Client: My target is the sulfur carrier subunit of molybdopterin synthase from Nitrospirota: MAQVKLFGMLKTLVAGVNILDMPLADGAQVKDLVDALYVQYPTLGELLRQKKVVVSVNQEIAHWETTLAESDEIALLPPFAGGA
The starting design is an antibody Fv: VH: QVQLTESGPGLVAPSQSLSITCTVSGFSLTSSNVHWVRQPPGKGLEWLVVITKDGGTRYNSALKSRLSISKDNSKSQVFLKMNSLQTDDTAMYYCARGNAMDYWGQGTTLTVSS VL: DIELTQSPATLSVTPGDSVSLSCRASQSIEDQLHWYQQKSHESPRLLIKYATQLESGIPSRFSGSGSGTDFTLSINSVETEDFGMYFCQQNQRLPLTFGGGTKLEIK

A model of the two together, with the target as the first chain:
């Protein structure tokens, strides 16, 4: 099970909780997590597919091909508006 | 003004199915999550299921095989179905809005008895 | 699943007493704890959200404290209308869970 942390307005798309537990196969990549999230939470999944939501793995911005382990800290961050 | 109202059959026989409806007003089902919670007579509260504003569903695993939830956003209605009723499903059934469940319906009583 | 343990199960007091109700979580839930009052034959009523935030319309004699695993609901100078059941509920992760409740009753 991977633990996916949510912040800000994203929580309202997942019943307001801070953490989702997601079953992922060994060797799963960020894109596989996004696909699994799309099945369960279509609006969140769509925002991820459109790259309007940032995926962080162990406090670093992740790529679609980033491989996930169960011990990874996965976070979904809403887009930030602004300059600087 | 935010309001939730549950309606259901009241009395059903064992092995039958429950269908209860939560009708909401004062907010849109596309802007808030809705939960179902039950309370057996004289006992505590048990969370059953949530339907999220975008239609996602998550069930209490203890009841997962017997529950289904759906909604009609245009009618402001949330529907709960529970199959294979037994006498220990006798309870007050509530729907509640939001993450902190800031609004609750009045509840509808289900009695499962032969 | 996150288990919430409320204590005591029953609290018998005289109006005017001040009381504290405990809720302990089996793992950290940060501030994701809500308190509800349920009077006889009524729906639950939200009192405190996110451990410490008093819900609008709730008397100021109610307050919440704690974070992580240990939480307290305090009632300063209990009034006769306060008797009933009190439940805590966590919103850290699914499934959502409630404590078993504390019954506040007249001595």
């Amino acid at each position: 099970m991977a633990q996916v942390k949510l912040f800000g307005m994203l929580k309202t798309l997942v019943a307001g909780v801070n953490i989702l537990d997601m079953p992922l196969a060994d060797g799963a990549q960020v894109k596989d997590l996004v696909d699994a999230l799309y099945v369960q939470y279509p609006t969140l999944g769509e925002l991820l597919r459109q790259k309007k939501v940032v995926v962080s793995v162990n406090q670093e911005i992740a790529h679609w091909e980033t491989t996930l382990a169960e011990s990874d800290e996965i976070a979904l961050l809403p887009p930030f508006a602004g300059g600087a | 003004q935010v309001q939730l109202t549950e309606s259901g059959p009241g009395l059903v026989a064992p092995s039958q199915s429950l269908s209860i409806t939560c009708t909401v007003s004062g907010f849109s089902l596309t802007s808030s999550n809705v939960h179902w919670v039950r309370q057996p007579p004289g006992k505590g509260l048990e969370w059953l299921v949530v339907i999220t504003k975008d239609g996602g569903t998550r069930y209490n695993s203890a009841l997962k095989s017997r529950l289904s939830i759906s909604k009609d956003n245009s009618k402001s209605q949330v529907f709960l179905k529970m199959n294979s009723l037994q006498t220990d499903d006798t309870a007050m059934y509530y729907c509640a809005r939001g993450n902190a469940m800031d609004y609750w319906g009045q509840g509808t009583t289900l009695t499962v008895s032969s | 699943d996150i288990e919430l343990t409320q204590s005591p199960a029953t609290l018998s007091v005289t109006p005017g007493d001040s009381v504290s109700l405990s809720c302990r979580a089996s793992q950290s839930i940060e501030d994701q704890l809500h308190w509800y009052q349920q009077k006889s034959h009524e729906s639950p009523r939200l009192l405190i959200k996110y451990a410490t935030q008093l819900e609008s319309g709730i008397p100021s004699r109610f307050s919440g404290s704690g974070s992580g695993t240990d939480f307290t609901l305090s009632i300063n100078s209990v009034e006769t209308e306060d008797f009933g059941m009190y439940f805590c509920q966590q919103n850290q992760r699914l499934p959502l869970t409630f404590g078993g409740g504390t019954k506040l009753e007249i001595k």
How does it sit?

Consultant: All structures and outcomes here are computed, and none has experimental support. I number each chain sequentially, with H: for heavy, L: for light and no prefix for the target.

The Fv gathers around the target's loop from A15 to N18. CDR-H2 covers A15 and reaches helical residues T12, L13, Q40 and T43, plus Y41. CDR-H3 rests against G16. The light chain surrounds N18, and its CDR-L3 continues along a strand to I19 and D21.

Client: The first candidate combines N to F at position H:99 with R to F at position L:93. H:N99 rests against G16, while L:R93 lies on I19 and forms a salt bridge with D21. Does the pair leave affinity intact?

Consultant: No, predicted affinity drops sharply, and no reliable pose emerges. Phenylalanine cannot pair with D21 and may crowd the G16 loop, but either substitution could be responsible.

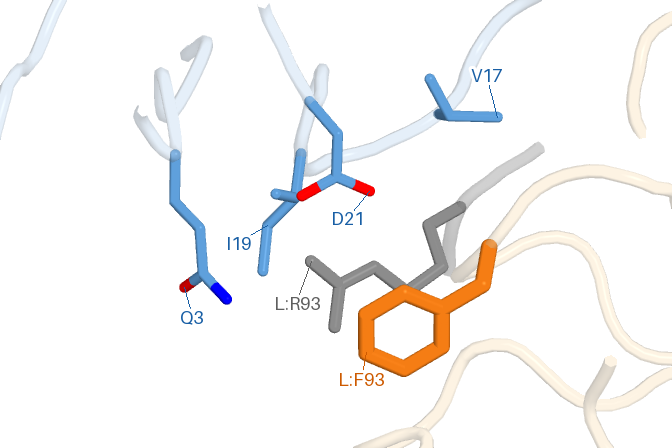
R to F at position L:93, overlaid on the earlier pose near I19 and D21, with the old side chain gray, the new one orange and target residues blue. These views use one predicted model apiece and draw its polar contacts as dashes; the description keeps to bonds found in a majority of the models.

Client: H:D54 sits against T43 and hydrogen-bonds to its side chain and backbone. How would D to P at position H:54 change the interaction?

Consultant: Predicted binding hardly changes. Proline gives up T43 and only grazes L13, while H:V50 loses A15 and H:K53 loses its hydrogen bond to T12. A new bond from H:N33 to the A15 backbone may partly compensate. We keep aspartate.

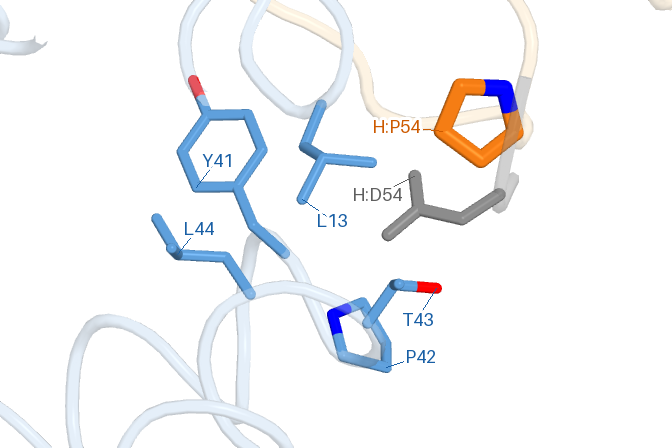
D to P at position H:54, near L13, P42 and T43.

Client: H:D54 stays, then. L:L94 nestles against A15 and V17. Can you tell me how binding shifts, if at all, with L to V at position L:94?

Consultant: It shifts downward in the prediction, and the pose becomes uncertain. Valine is shorter and probably cannot reach this hydrophobic patch as well, so leucine stays.

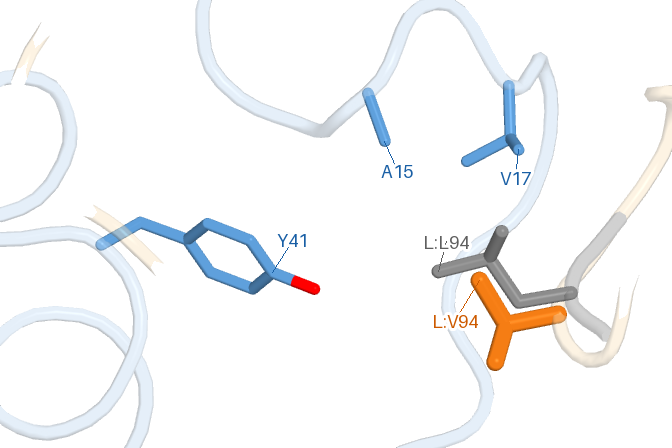
L to V at position L:94, near A15 and V17.

Client: Would R to K at position L:93, where arginine engages I19 and D21, be a step backward?

Consultant: No, a predicted step forward, and this becomes the working design. Lysine keeps both the packing on I19 and the salt bridge to D21. Its slimmer tip may fit more easily, though the unchanged contacts don't explain the gain.

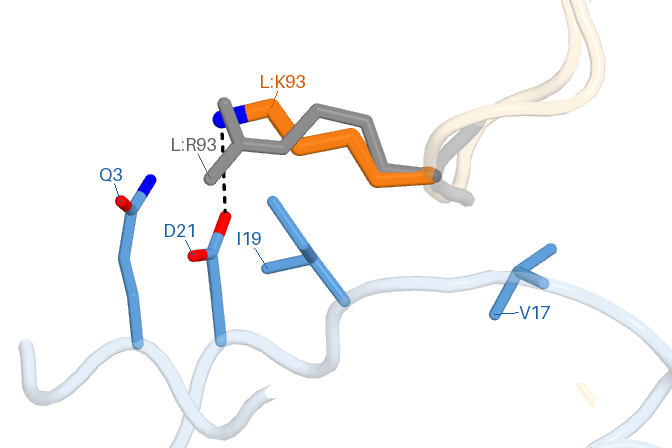
R to K at position L:93, near I19 and D21.

Client: H:N99 leans on G16. After N to D at position H:99, does binding go down?

Consultant: No, it is expected to stay level. Aspartate lies against A15 and G16 and hydrogen-bonds to the G16 backbone, but H:T52 loses touch with A15. These effects may cancel, and the working design is unchanged.

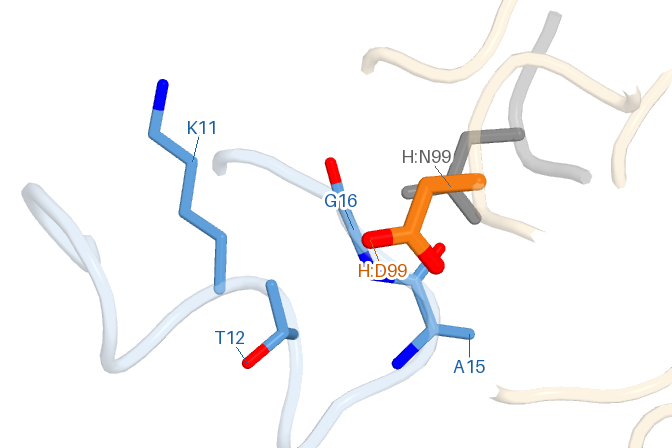
N to D at position H:99, near A15 and G16.

Client: Should I prioritize N to D at position H:33 together with E to Y at position L:30? In the working design, H:N33 only brushes A15 and G16, while L:E30 has a salt bridge to K5 and a hydrogen bond to N18.

Consultant: No, set the pair aside, since predicted binding falls. H:D33 remains peripheral, and L:Y30 finds no lasting contact, although H:N99 gains packing on A15. Losing the charge pair with K5 is a plausible cause, but this candidate cannot separate the substitutions.

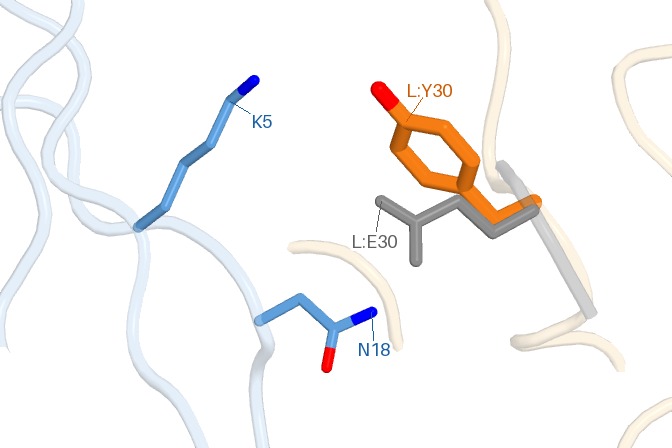
E to Y at position L:30, near K5 and N18.

Client: H:T52 touches A15. Does T to L at position H:52 leave affinity intact?

Consultant: Predicted affinity actually increases. Leucine keeps A15 and also reaches Y41, so a longer nonpolar side chain seems to fill the space between the methyl group and the aromatic ring. H:L52 joins L:K93 in the working design.

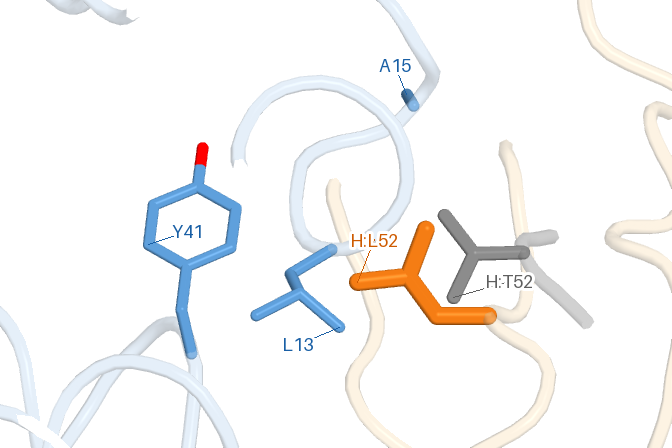
T to L at position H:52, near A15 and Y41.

Client: H:N99 now lies against both A15 and G16. How would N to S at position H:99 change the interaction?

Consultant: It likely wouldn't, going by the prediction. The smaller serine only skims those residues, which suggests that asparagine's packing contributes little here. We don't adopt it.

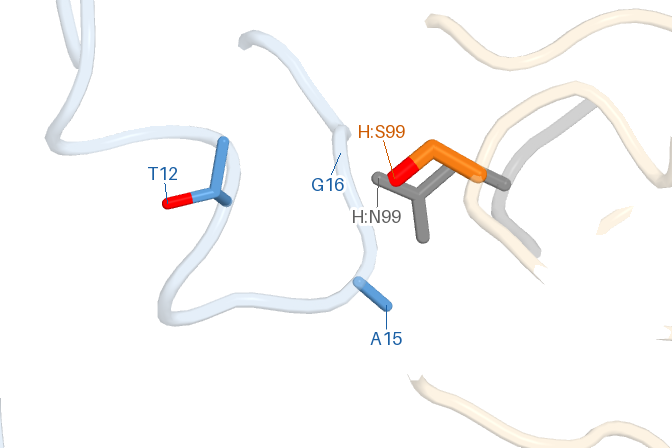
N to S at position H:99, near A15 and G16.

Client: L:Q32 presses against N18. Can you tell me how binding shifts with Q to H at position L:32?

Consultant: It shifts steeply downward in the model. Histidine still lies against N18, so the contacts don't account for the loss. The working design keeps glutamine.

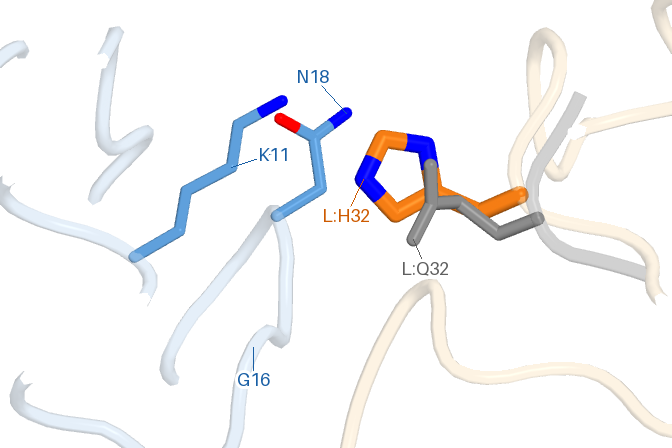
Q to H at position L:32, near G16 and N18.

Client: L:N91 hydrogen-bonds to the G16 backbone. Would N to K at position L:91 be a step backward?

Consultant: No, the prediction is more like standing still. Lysine trades the hydrogen bond for packing against G16, so that bond appears replaceable. We stay with asparagine.

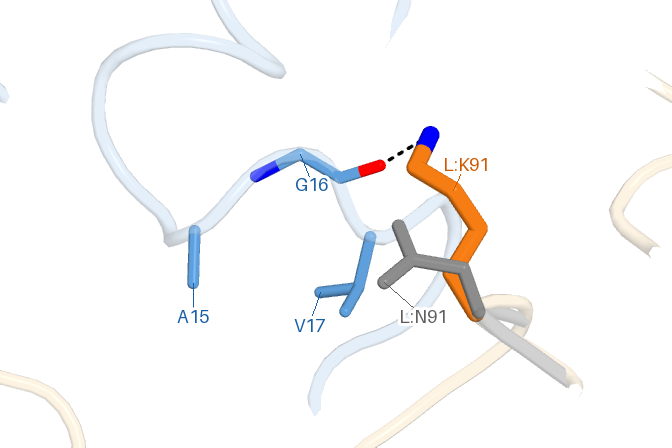
N to K at position L:91, near A15, G16 and V17.

Client: Take N to D at position H:99 together with Q to H at position L:32. The current residues rest on A15 and G16, and on N18, respectively. Does binding go down?

Consultant: No, predicted binding goes up, and both enter the working design. H:D99 keeps the packing and hydrogen-bonds to the G16 backbone. L:H32 stays against N18 and now hydrogen-bonds to it and to the G16 backbone. H:D54 gains contact with P42, while L:N91 loses its bond to G16 and L:Q92 its packing on I19.

Separately, aspartate makes no predicted difference in an earlier design, and histidine costs a great deal. They seem to depend on each other, perhaps because aspartate helps settle the loop where histidine can bond to it.

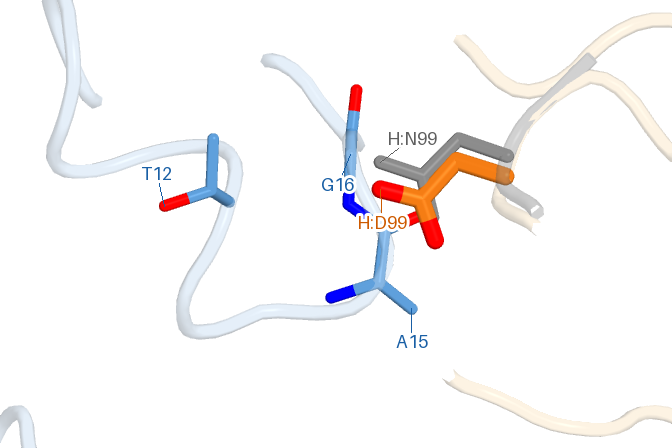
N to D at position H:99, near T12, A15 and G16.

Client: Should I prioritize D to L at position H:99 with L to M at position L:94? H:D99 holds A15 and G16 as you describe, and L:L94 sits against V17.

Consultant: No, predicted binding falls a long way, with no dependable pose. Leucine's side chain cannot hydrogen-bond and may leave L:H32 unsupported, while flexible methionine may suit V17 less well. Their shares are unknown, and neither is kept.

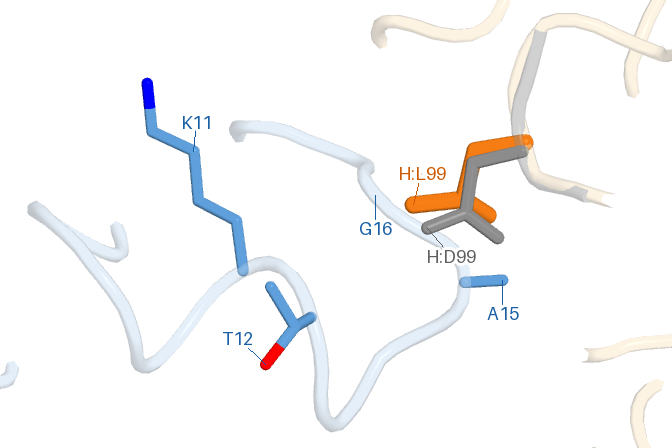
D to L at position H:99, overlaid on the earlier pose near A15 and G16.

Client: L:N91 now has only glancing contact with the loop from A15 to N18. Does N to L at position L:91 leave affinity intact?

Consultant: Yes, predicted affinity is intact. Leucine likewise just brushes G16, V17 and N18. With lysine also tolerated, this position seems undemanding, and the working design stands.

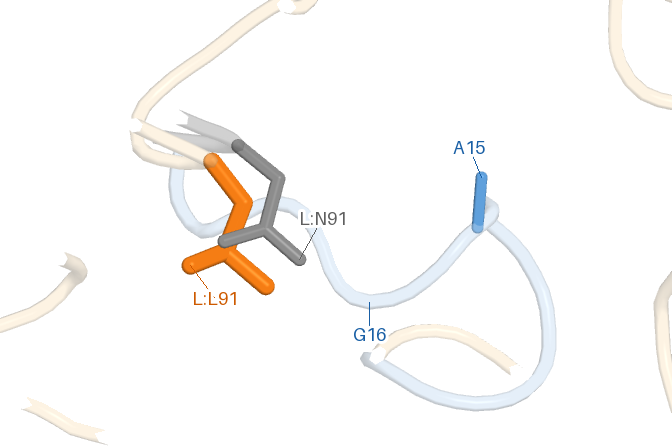
N to L at position L:91, near A15 and G16.

Client: H:R58 lies against Q40 and Y41 and hydrogen-bonds to both, while H:D99 engages A15 and G16. How would R to Q at position H:58 plus D to W at position H:99 change the interaction?

Consultant: It is predicted to weaken it greatly, leaving no trustworthy pose. Glutamine may fall short of Q40 and Y41, and tryptophan may be too large beside G16. I can't assign the loss to either, and we keep neither.

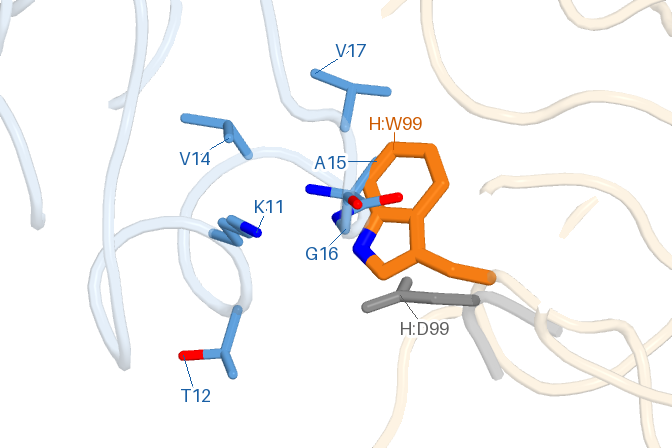
D to W at position H:99, overlaid on the earlier pose near T12, A15 and G16.

Client: H:N33 now lightly touches T12 and A15. Can you tell me how binding shifts with N to D at position H:33 alone?

Consultant: Predicted binding shifts upward, so we keep it. Aspartate still only grazes T12 and A15, but H:K53 gains a hydrogen bond to the T12 backbone, while H:D99 loses its bond to G16. The new charge may help orient H:K53, though that is an inference. The result also casts suspicion on L:Y30 in the earlier pairing, although the background differs.

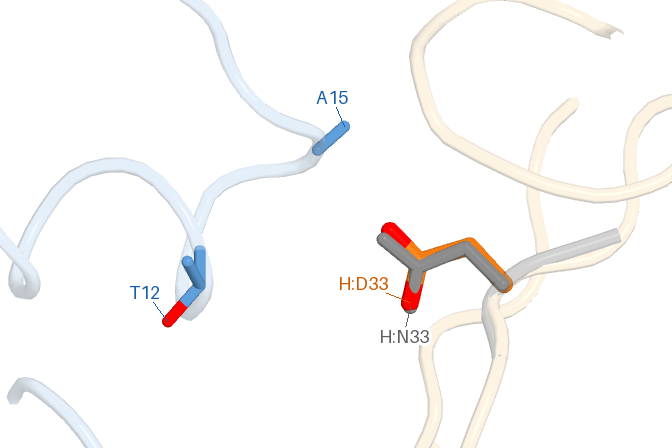
N to D at position H:33, near T12 and A15.

Client: Which design is best overall?

Consultant: That latest one, which carries H:D33, H:L52, H:D99, L:H32 and L:K93. Its interface is confidently modelled, and its predicted binding is far better than at the start.
Its sequence is: VH: QVQLTESGPGLVAPSQSLSITCTVSGFSLTSSDVHWVRQPPGKGLEWLVVILKDGGTRYNSALKSRLSISKDNSKSQVFLKMNSLQTDDTAMYYCARGDAMDYWGQGTTLTVSS VL: DIELTQSPATLSVTPGDSVSLSCRASQSIEDHLHWYQQKSHESPRLLIKYATQLESGIPSRFSGSGSGTDFTLSINSVETEDFGMYFCQQNQKLPLTFGGGTKLEIK

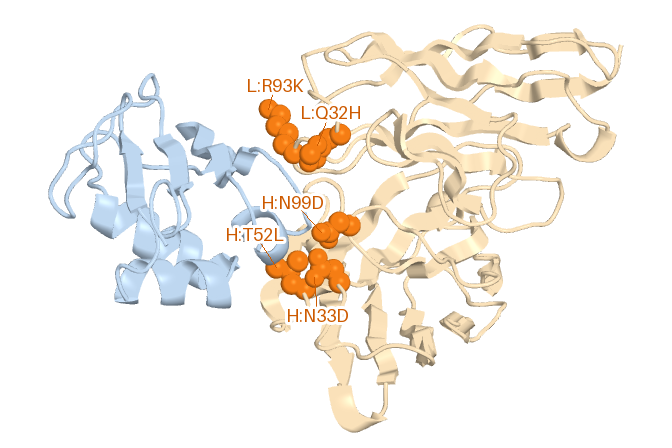
The final complex, with the target pale blue, the binder pale orange and side chains that differ from the start as orange spheres.

Client: What does this target want from a binder?

Consultant: The predictions favor nonpolar packing flanked by polar and charged partners. Leucine at H:52 spans A15 and Y41, and leucine at L:94 covers V17. Around G16 and N18, they favor histidine at L:32 paired with aspartate at H:99, while L:Q92 bonds backbone to backbone with N18 and I19.

At the edges, they favor lysine at L:93 for D21 and aspartate at H:33, with H:K53 bonding to the T12 backbone. Retaining L:E30 for K5 and H:R58 for Q40 and Y41 looks prudent, although neither is varied alone. H:54 and L:91 appear more forgiving.

The predictions argue against shortening L:94 to valine or introducing L:H32 without H:D99. Large hydrophobic residues at H:99 also look risky, since every candidate with one fares far worse, though always alongside another substitution.